# Fitting a minibinder to a Rieske protein

A phenylalanine sits in a loop of our target, a Rieske (2Fe-2S) protein from Actinomycetota, with a tryptophan and acidic residues on nearby strands. Facing them is a helical, 75-residue minibinder. Every structure and outcome here is computed rather than measured.

Target: MSESWERVARSAEVTGPRFLRVEVGGRPVLLTRLSDGSVVAFGTICPHQGLPLDEGSLWEDEVDCPHHHYTYDPHTGENRFPKHVVPGRRTRTVPGIDAFAARDEGGWVHVGPRRRRPD

Starting binder: GSELREYARRLAEDPEVQREFLREYGSSEEVEEFSEFELLLIAAGMMFLRGEMSREKFLRKIEEIIEEEERRRAR

Computed backbone of the complex, before any changes:
Amino acid sequence: MSESWERVARSAEVTGPRFLRVEVGGRPVLLTRLSDGSVVAFGTICPHQGLPLDEGSLWEDEVDCPHHHYTYDPHTGENRFPKHVVPGRRTRTVPGIDAFAARDEGGWVHVGPRRRRPD
Amino acid sequence: GSELREYARRLAEDPEVQREFLREYGSSEEVEEFSEFELLLIAAGMMFLRGEMSREKFLRKIEEIIEEEERRRAR
Repeated sequence: MSESWERVARSAEVTGPRFLRVEVGGRPVLLTRLSDGSVVAFGTICPHQGLPLDEGSLWEDEVDCPHHHYTYDPHTGENRFPKHVVPGRRTRTVPGIDAFAARDEGGWVHVGPRRRRPD
Repeated sequence: GSELREYARRLAEDPEVQREFLREYGSSEEVEEFSEFELLLIAAGMMFLRGEMSREKFLRKIEEIIEEEERRRAR
């Protein structure tokens, strides 16, 4: 009851590895389908330079930004590449993307609340 | 281009090349200014050599980075 789910797309429209843009509560969200058939939902903005993820795709079941190929975990939003970049001996931290709860039921994809990033 | 692809294949397979890569990028105390393209290539190599990325994933990621740079330069 305290968690809100919105029906946003037909299951057949969410095919991966490309992303489908939908609106959830008036904000844009991207959907895709992982290799195991599950759906995921995430925000549209890559935090590296603030550019949109819309034209990206899944790469090895990671959300791959089309601009510089930073990748993110599709369930948590955590950055996966280039994790621990080391020019010389310095490491930089790359922020994650927003991730949302998603489920595929009865021929429809639903999006739920934003997930908390573990980082 | 083709030189970077060849180097990536060698890095994936040749221990001498792997050792040279780690010497150049893994323990340097000096900060060098690298382009974003160079940083991504170095990050992929380091992640591969640290066991954070499989050989196959490394080679595909390198190809993706190079292809995007070639598209950028063609604009």

Each round builds on the best design so far. Residues belong to the binder unless marked as the target's.

## Round 1: L40I, K57E

L40, in helix 3, rests against target H68, Y70, F81 and P82. K57, in helix 4, forms a salt bridge with target E62. How does the variant bind?

Result: More weakly than the start, by prediction, with no reliable placement. Isoleucine may fit poorly, or glutamate may repel target E62.

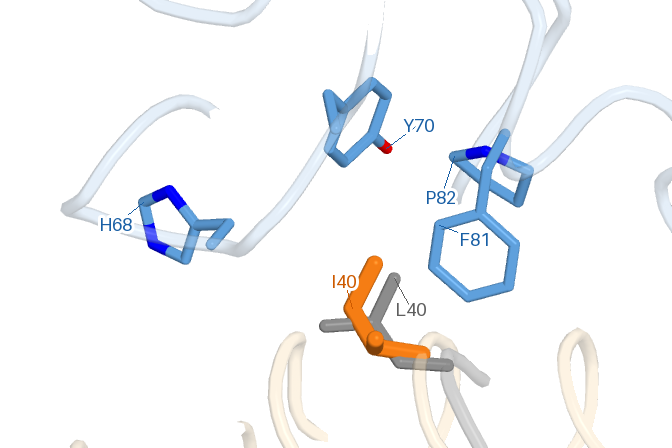
L40I beside target H68, Y70, F81 and P82, with the old side chain gray, the new orange and the target blue. Here and below, any dashes link polar atoms that lie close in one sampled model; the discussion ignores those that don't recur across predictions.

## Round 2: E36R, L40E

E36 hydrogen-bonds to target H48 and Y70, one helical turn from L40. Is affinity gained or lost?

Result: Predicted affinity is lost, and the pose is uncertain. Burying a charge among aromatic rings is probably costly.

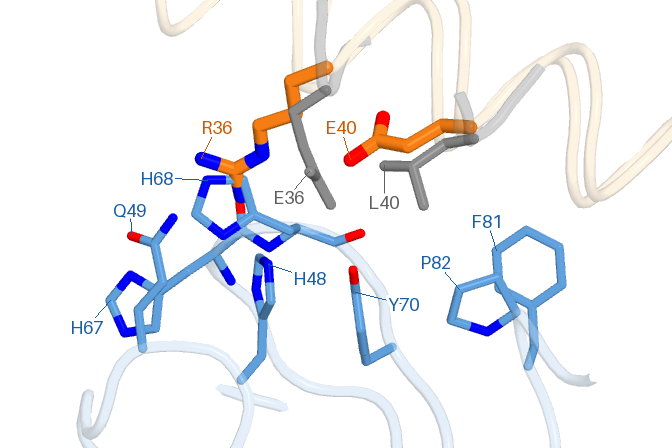
E36R and L40E, overlaid on the earlier pose, near target H48, Y70 and F81.

## Round 3: E36R, L40Q

The same two contact residues change, now with neutral glutamine at 40. Which way does affinity shift?

Result: Downward, in the prediction, again without a dependable pose. Glutamine may be too polar, though E36R could also be responsible.

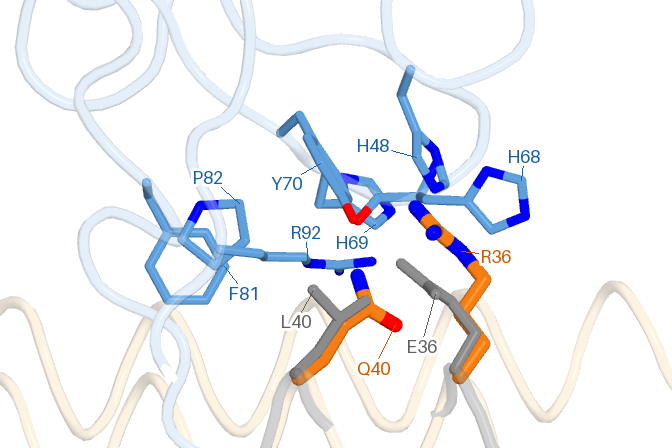
E36R and L40Q, overlaid on the earlier pose, near target H48, Y70 and F81.

## Round 4: E36R, R50E

Charges reverse at the hydrogen-bonding E36 and at R50, which grazes target H84. How is binding affected?

Result: Negatively, as modelled, and no clear pose emerges. E36R is a suspect, but is not tested alone.

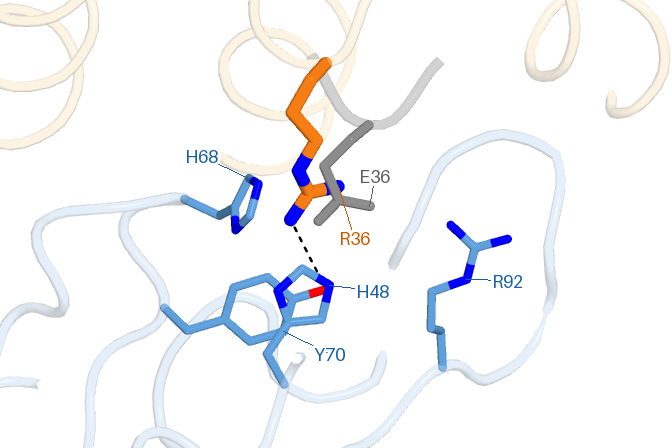
E36R beside target H48, H68, Y70 and R92.

## Round 5: R60V, E64Q

Both old residues touch target W59. R60 pairs with target E60, while E64 hydrogen-bonds to target H69, close to the like-charged target D64. Stronger binder, weaker binder or no change?

Result: Essentially no predicted change, so the starting design stays. The salt bridge and hydrogen bond disappear, perhaps offset by reduced repulsion.

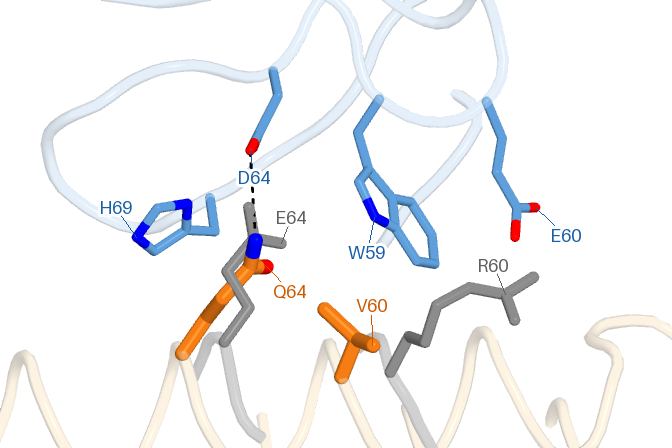
R60V and E64Q beside target W59, E60, D64 and H69.

## Round 6: E64H, E69H

E64 lies by target W59, D64 and H69, whereas E69 has no lasting contact. How does this variant compare?

Result: It is predicted to bind far more tightly and becomes the best design so far. H64 lies against target W59 and hydrogen-bonds to target D64. Elsewhere, R72 gains a bond to the target backbone, while E36 and K61 lose hydrogen bonds. Replacing repulsion with a bond likely helps, although E69H may contribute.

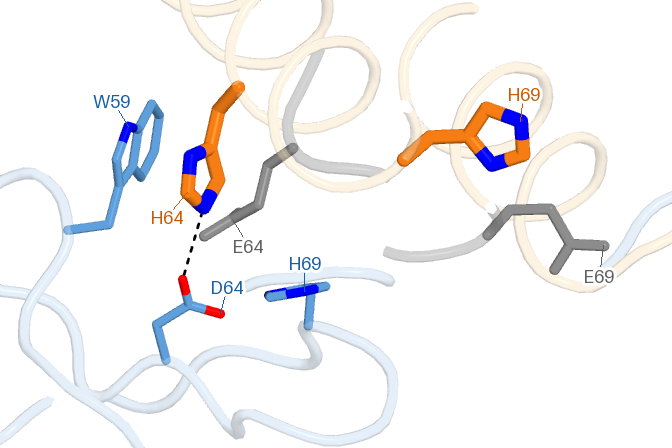
E64H and E69H with target W59, D64 and H69.

## Round 7: E52K, H64I

E52, in a loop, brushes target K83 and H84, and H64 bonds to target D64. Does affinity rise or fall?

Result: Predicted affinity falls sharply. I64 touches target W59 and H69, but its side chain cannot hydrogen-bond, a plausible cost. K52 makes no stable contact.

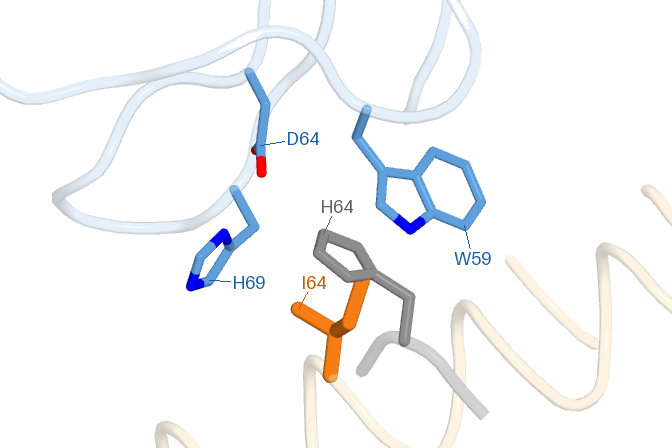
H64I beside target W59, D64 and H69.

## Round 8: L40F, A43G, R50Q, E68R

L40 sits against target Y70, F81 and P82, and A43 skims the last two. R50 has no stable partner, and E68 touches target H69. Where does affinity move?

Result: Far downward, by prediction. F40 reaches more residues and R68 forms a salt bridge with target D64, so the contacts do not explain the drop. Glycine may destabilize helix 3.

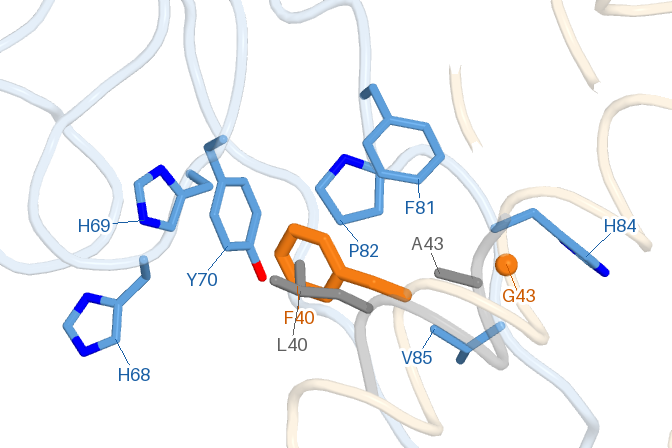
L40F and A43G near target Y70, F81, P82 and H84.

## Round 9: A44I, R50V, H64V, R72S

A44 meets target F81, and R50 remains unengaged. H64 bonds to target D64, and R72 to the backbone of target P66 and H67. What happens to binding?

Result: Modelled binding suffers greatly, leaving no trustworthy pose. Isoleucine may crowd target F81, and valine cannot supply histidine's hydrogen bond.

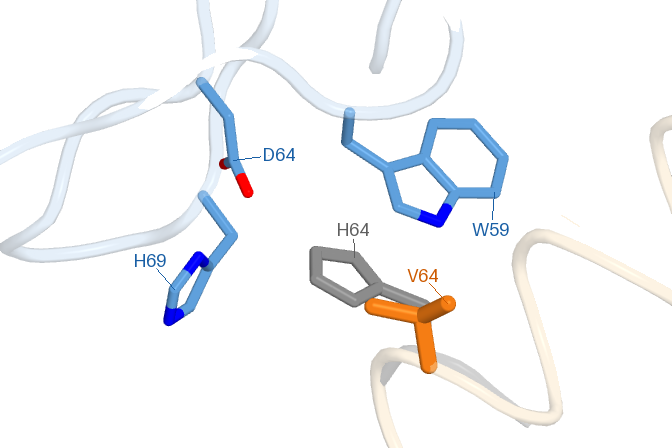
H64V, overlaid on the earlier pose, beside target W59, D64 and H69.

## Round 10: L39R, R60A, K61A, R72D

L39 touches target V86, R60 pairs with target E60, K61 spans target W59 and F81, and R72 bonds to the target backbone. Stronger, weaker or unchanged?

Result: A much weaker predicted binder. The salt bridge and backbone bonds vanish, and A61 reaches only target W59. The shorter side chains probably give up too much contact.

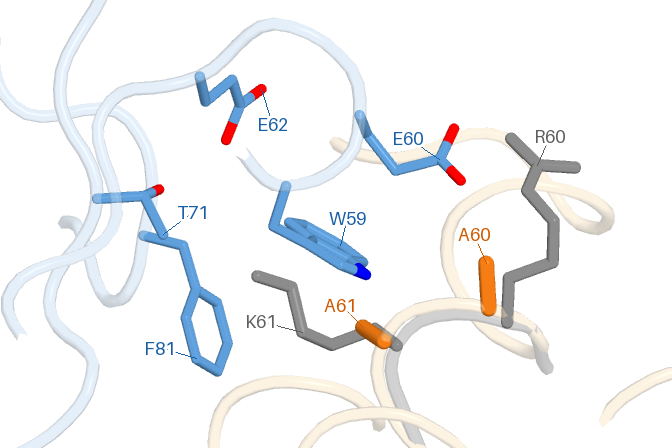
R60A and K61A near target W59, E60 and F81.

## Round 11: L40R, H64V, E68T, R72H

L40 nestles among target rings, E68 touches target H69, and H64 and R72 both supply hydrogen bonds. How does the variant bind?

Result: Far more weakly, in the prediction. R40 bonds to the backbone of target H68, and T68 to target H69, but the bonds from 64 and 72 are gone. A charge in leucine's nonpolar seat may add to the cost.

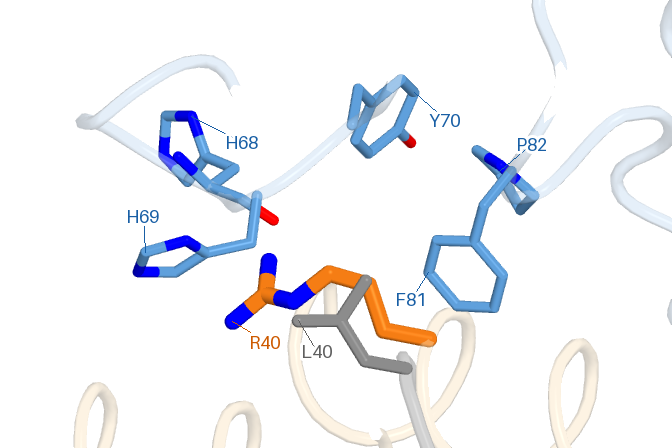
L40R among target H68, Y70, F81 and P82.

## Round 12: E32H, S35D, A43S, R72E

Loop residues E32 and S35 lack stable contacts, A43 grazes target F81 and P82, and R72 bonds to the target backbone. Is affinity gained or lost?

Result: Predicted affinity is gained, and all four substitutions carry forward. S43 now also brushes target H84 and V85, while E72 keeps only faint contacts. These changes do not explain the gain.

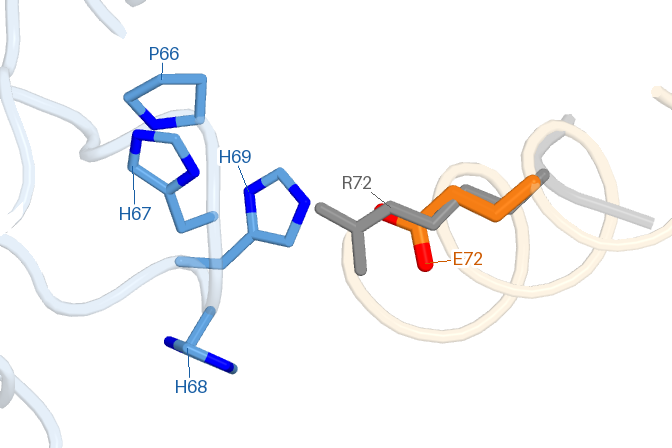
R72E beside target P66, H67, H68 and H69.

## Round 13: A44V, H64W

A44 abuts target F81, and H64 engages target W59 and D64. Which way do larger side chains move affinity?

Result: Steeply downward, as computed. Both keep their neighbors, but W64 makes no hydrogen bond to target D64, and M53 loses contact with target F81. The extra bulk may disturb a close fit.

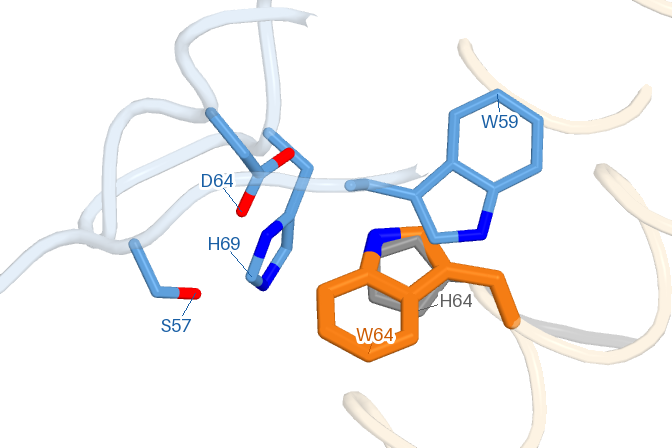
H64W beside target W59, D64 and H69.

## Round 14: Y25L, S43N, E52R, K57E

Y25 skims target P87 and G88, and S43 the loop around target F81. E52 now hydrogen-bonds to target H84, and K57 pairs with target E62. How is binding affected?

Result: Very negatively, by prediction, with no convincing placement. The two charge reversals plausibly break those polar pairings.

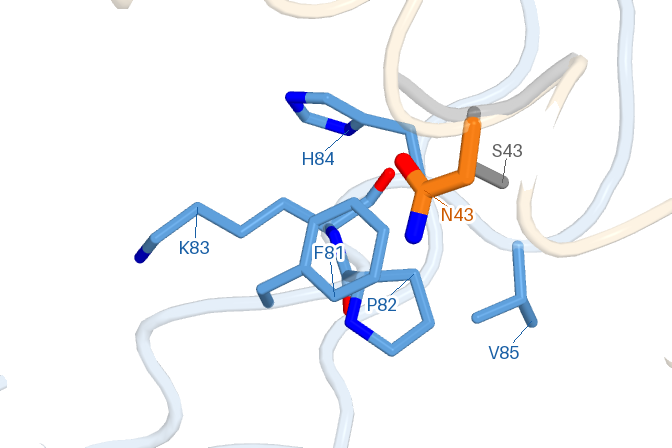
S43N, overlaid on the earlier pose, beside target F81 through V85.

## Round 15: L40F, I65F

L40 and I65 meet target F81 from different helices. Do phenylalanines give a stronger binder, a weaker one or no change?

Result: A far weaker predicted binder. F40 keeps target F81 but loses target Y70 and P82, and F65 shifts to target H69. The rigid rings seem to fit poorly, despite new contacts from S43 and R60.

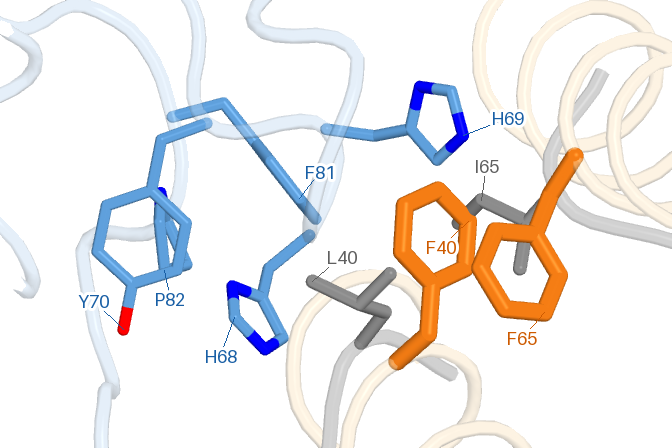
L40F and I65F near target H69, Y70, F81 and P82.

## Round 16: R50G, I65P

R50 lightly contacts target H84, and I65 rests on target F81. How does this variant compare?

Result: It is expected to bind far more weakly, and its pose is unresolved. Proline probably disrupts helix 4, and glycine may loosen helix 3.

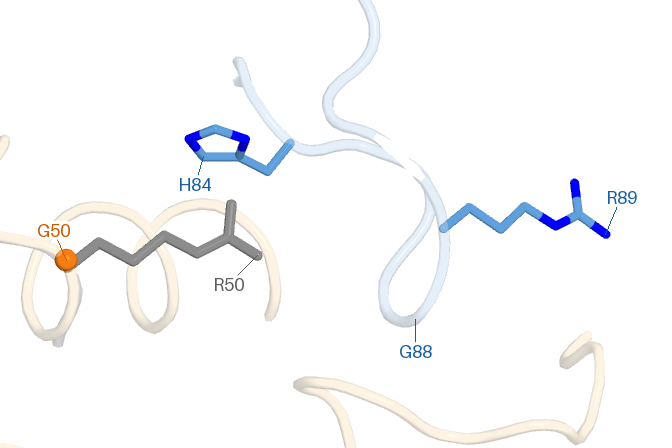
R50G near target H84, G88 and R89.

## What this target wants

The best design overall comes from round 12 and is predicted to bind far better than the start. It carries E32H, S35D, A43S, E64H, E69H and R72E.

Final binder: GSELREYARRLAEDPEVQREFLREYGSSEEVHEFDEFELLLISAGMMFLRGEMSREKFLRKIEHIIEEHERERAR

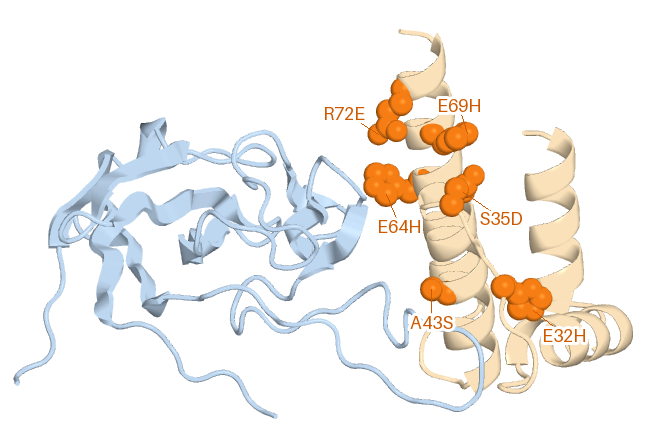
The final complex, with the target pale blue, the binder pale orange and the substituted side chains as orange spheres.

The predictions favor a nonpolar cradle for target F81, built from L40, a small A44, M47, M53 and I65, with the long K61 reaching across to target W59. Around it, they favor complementary polar partners: K57 for target E62, R60 for target E60, and E52 for target H84. At binder position 64, histidine appears to suit the site by touching target W59 while hydrogen-bonding to target D64.

They disfavor variants that replace L40, enlarge A44, reverse the charge at 36, 52 or 57, put hydrophobic residues at 64, or bring glycine or proline into the contact helices. Because every round combines substitutions, each single-position preference remains an inference.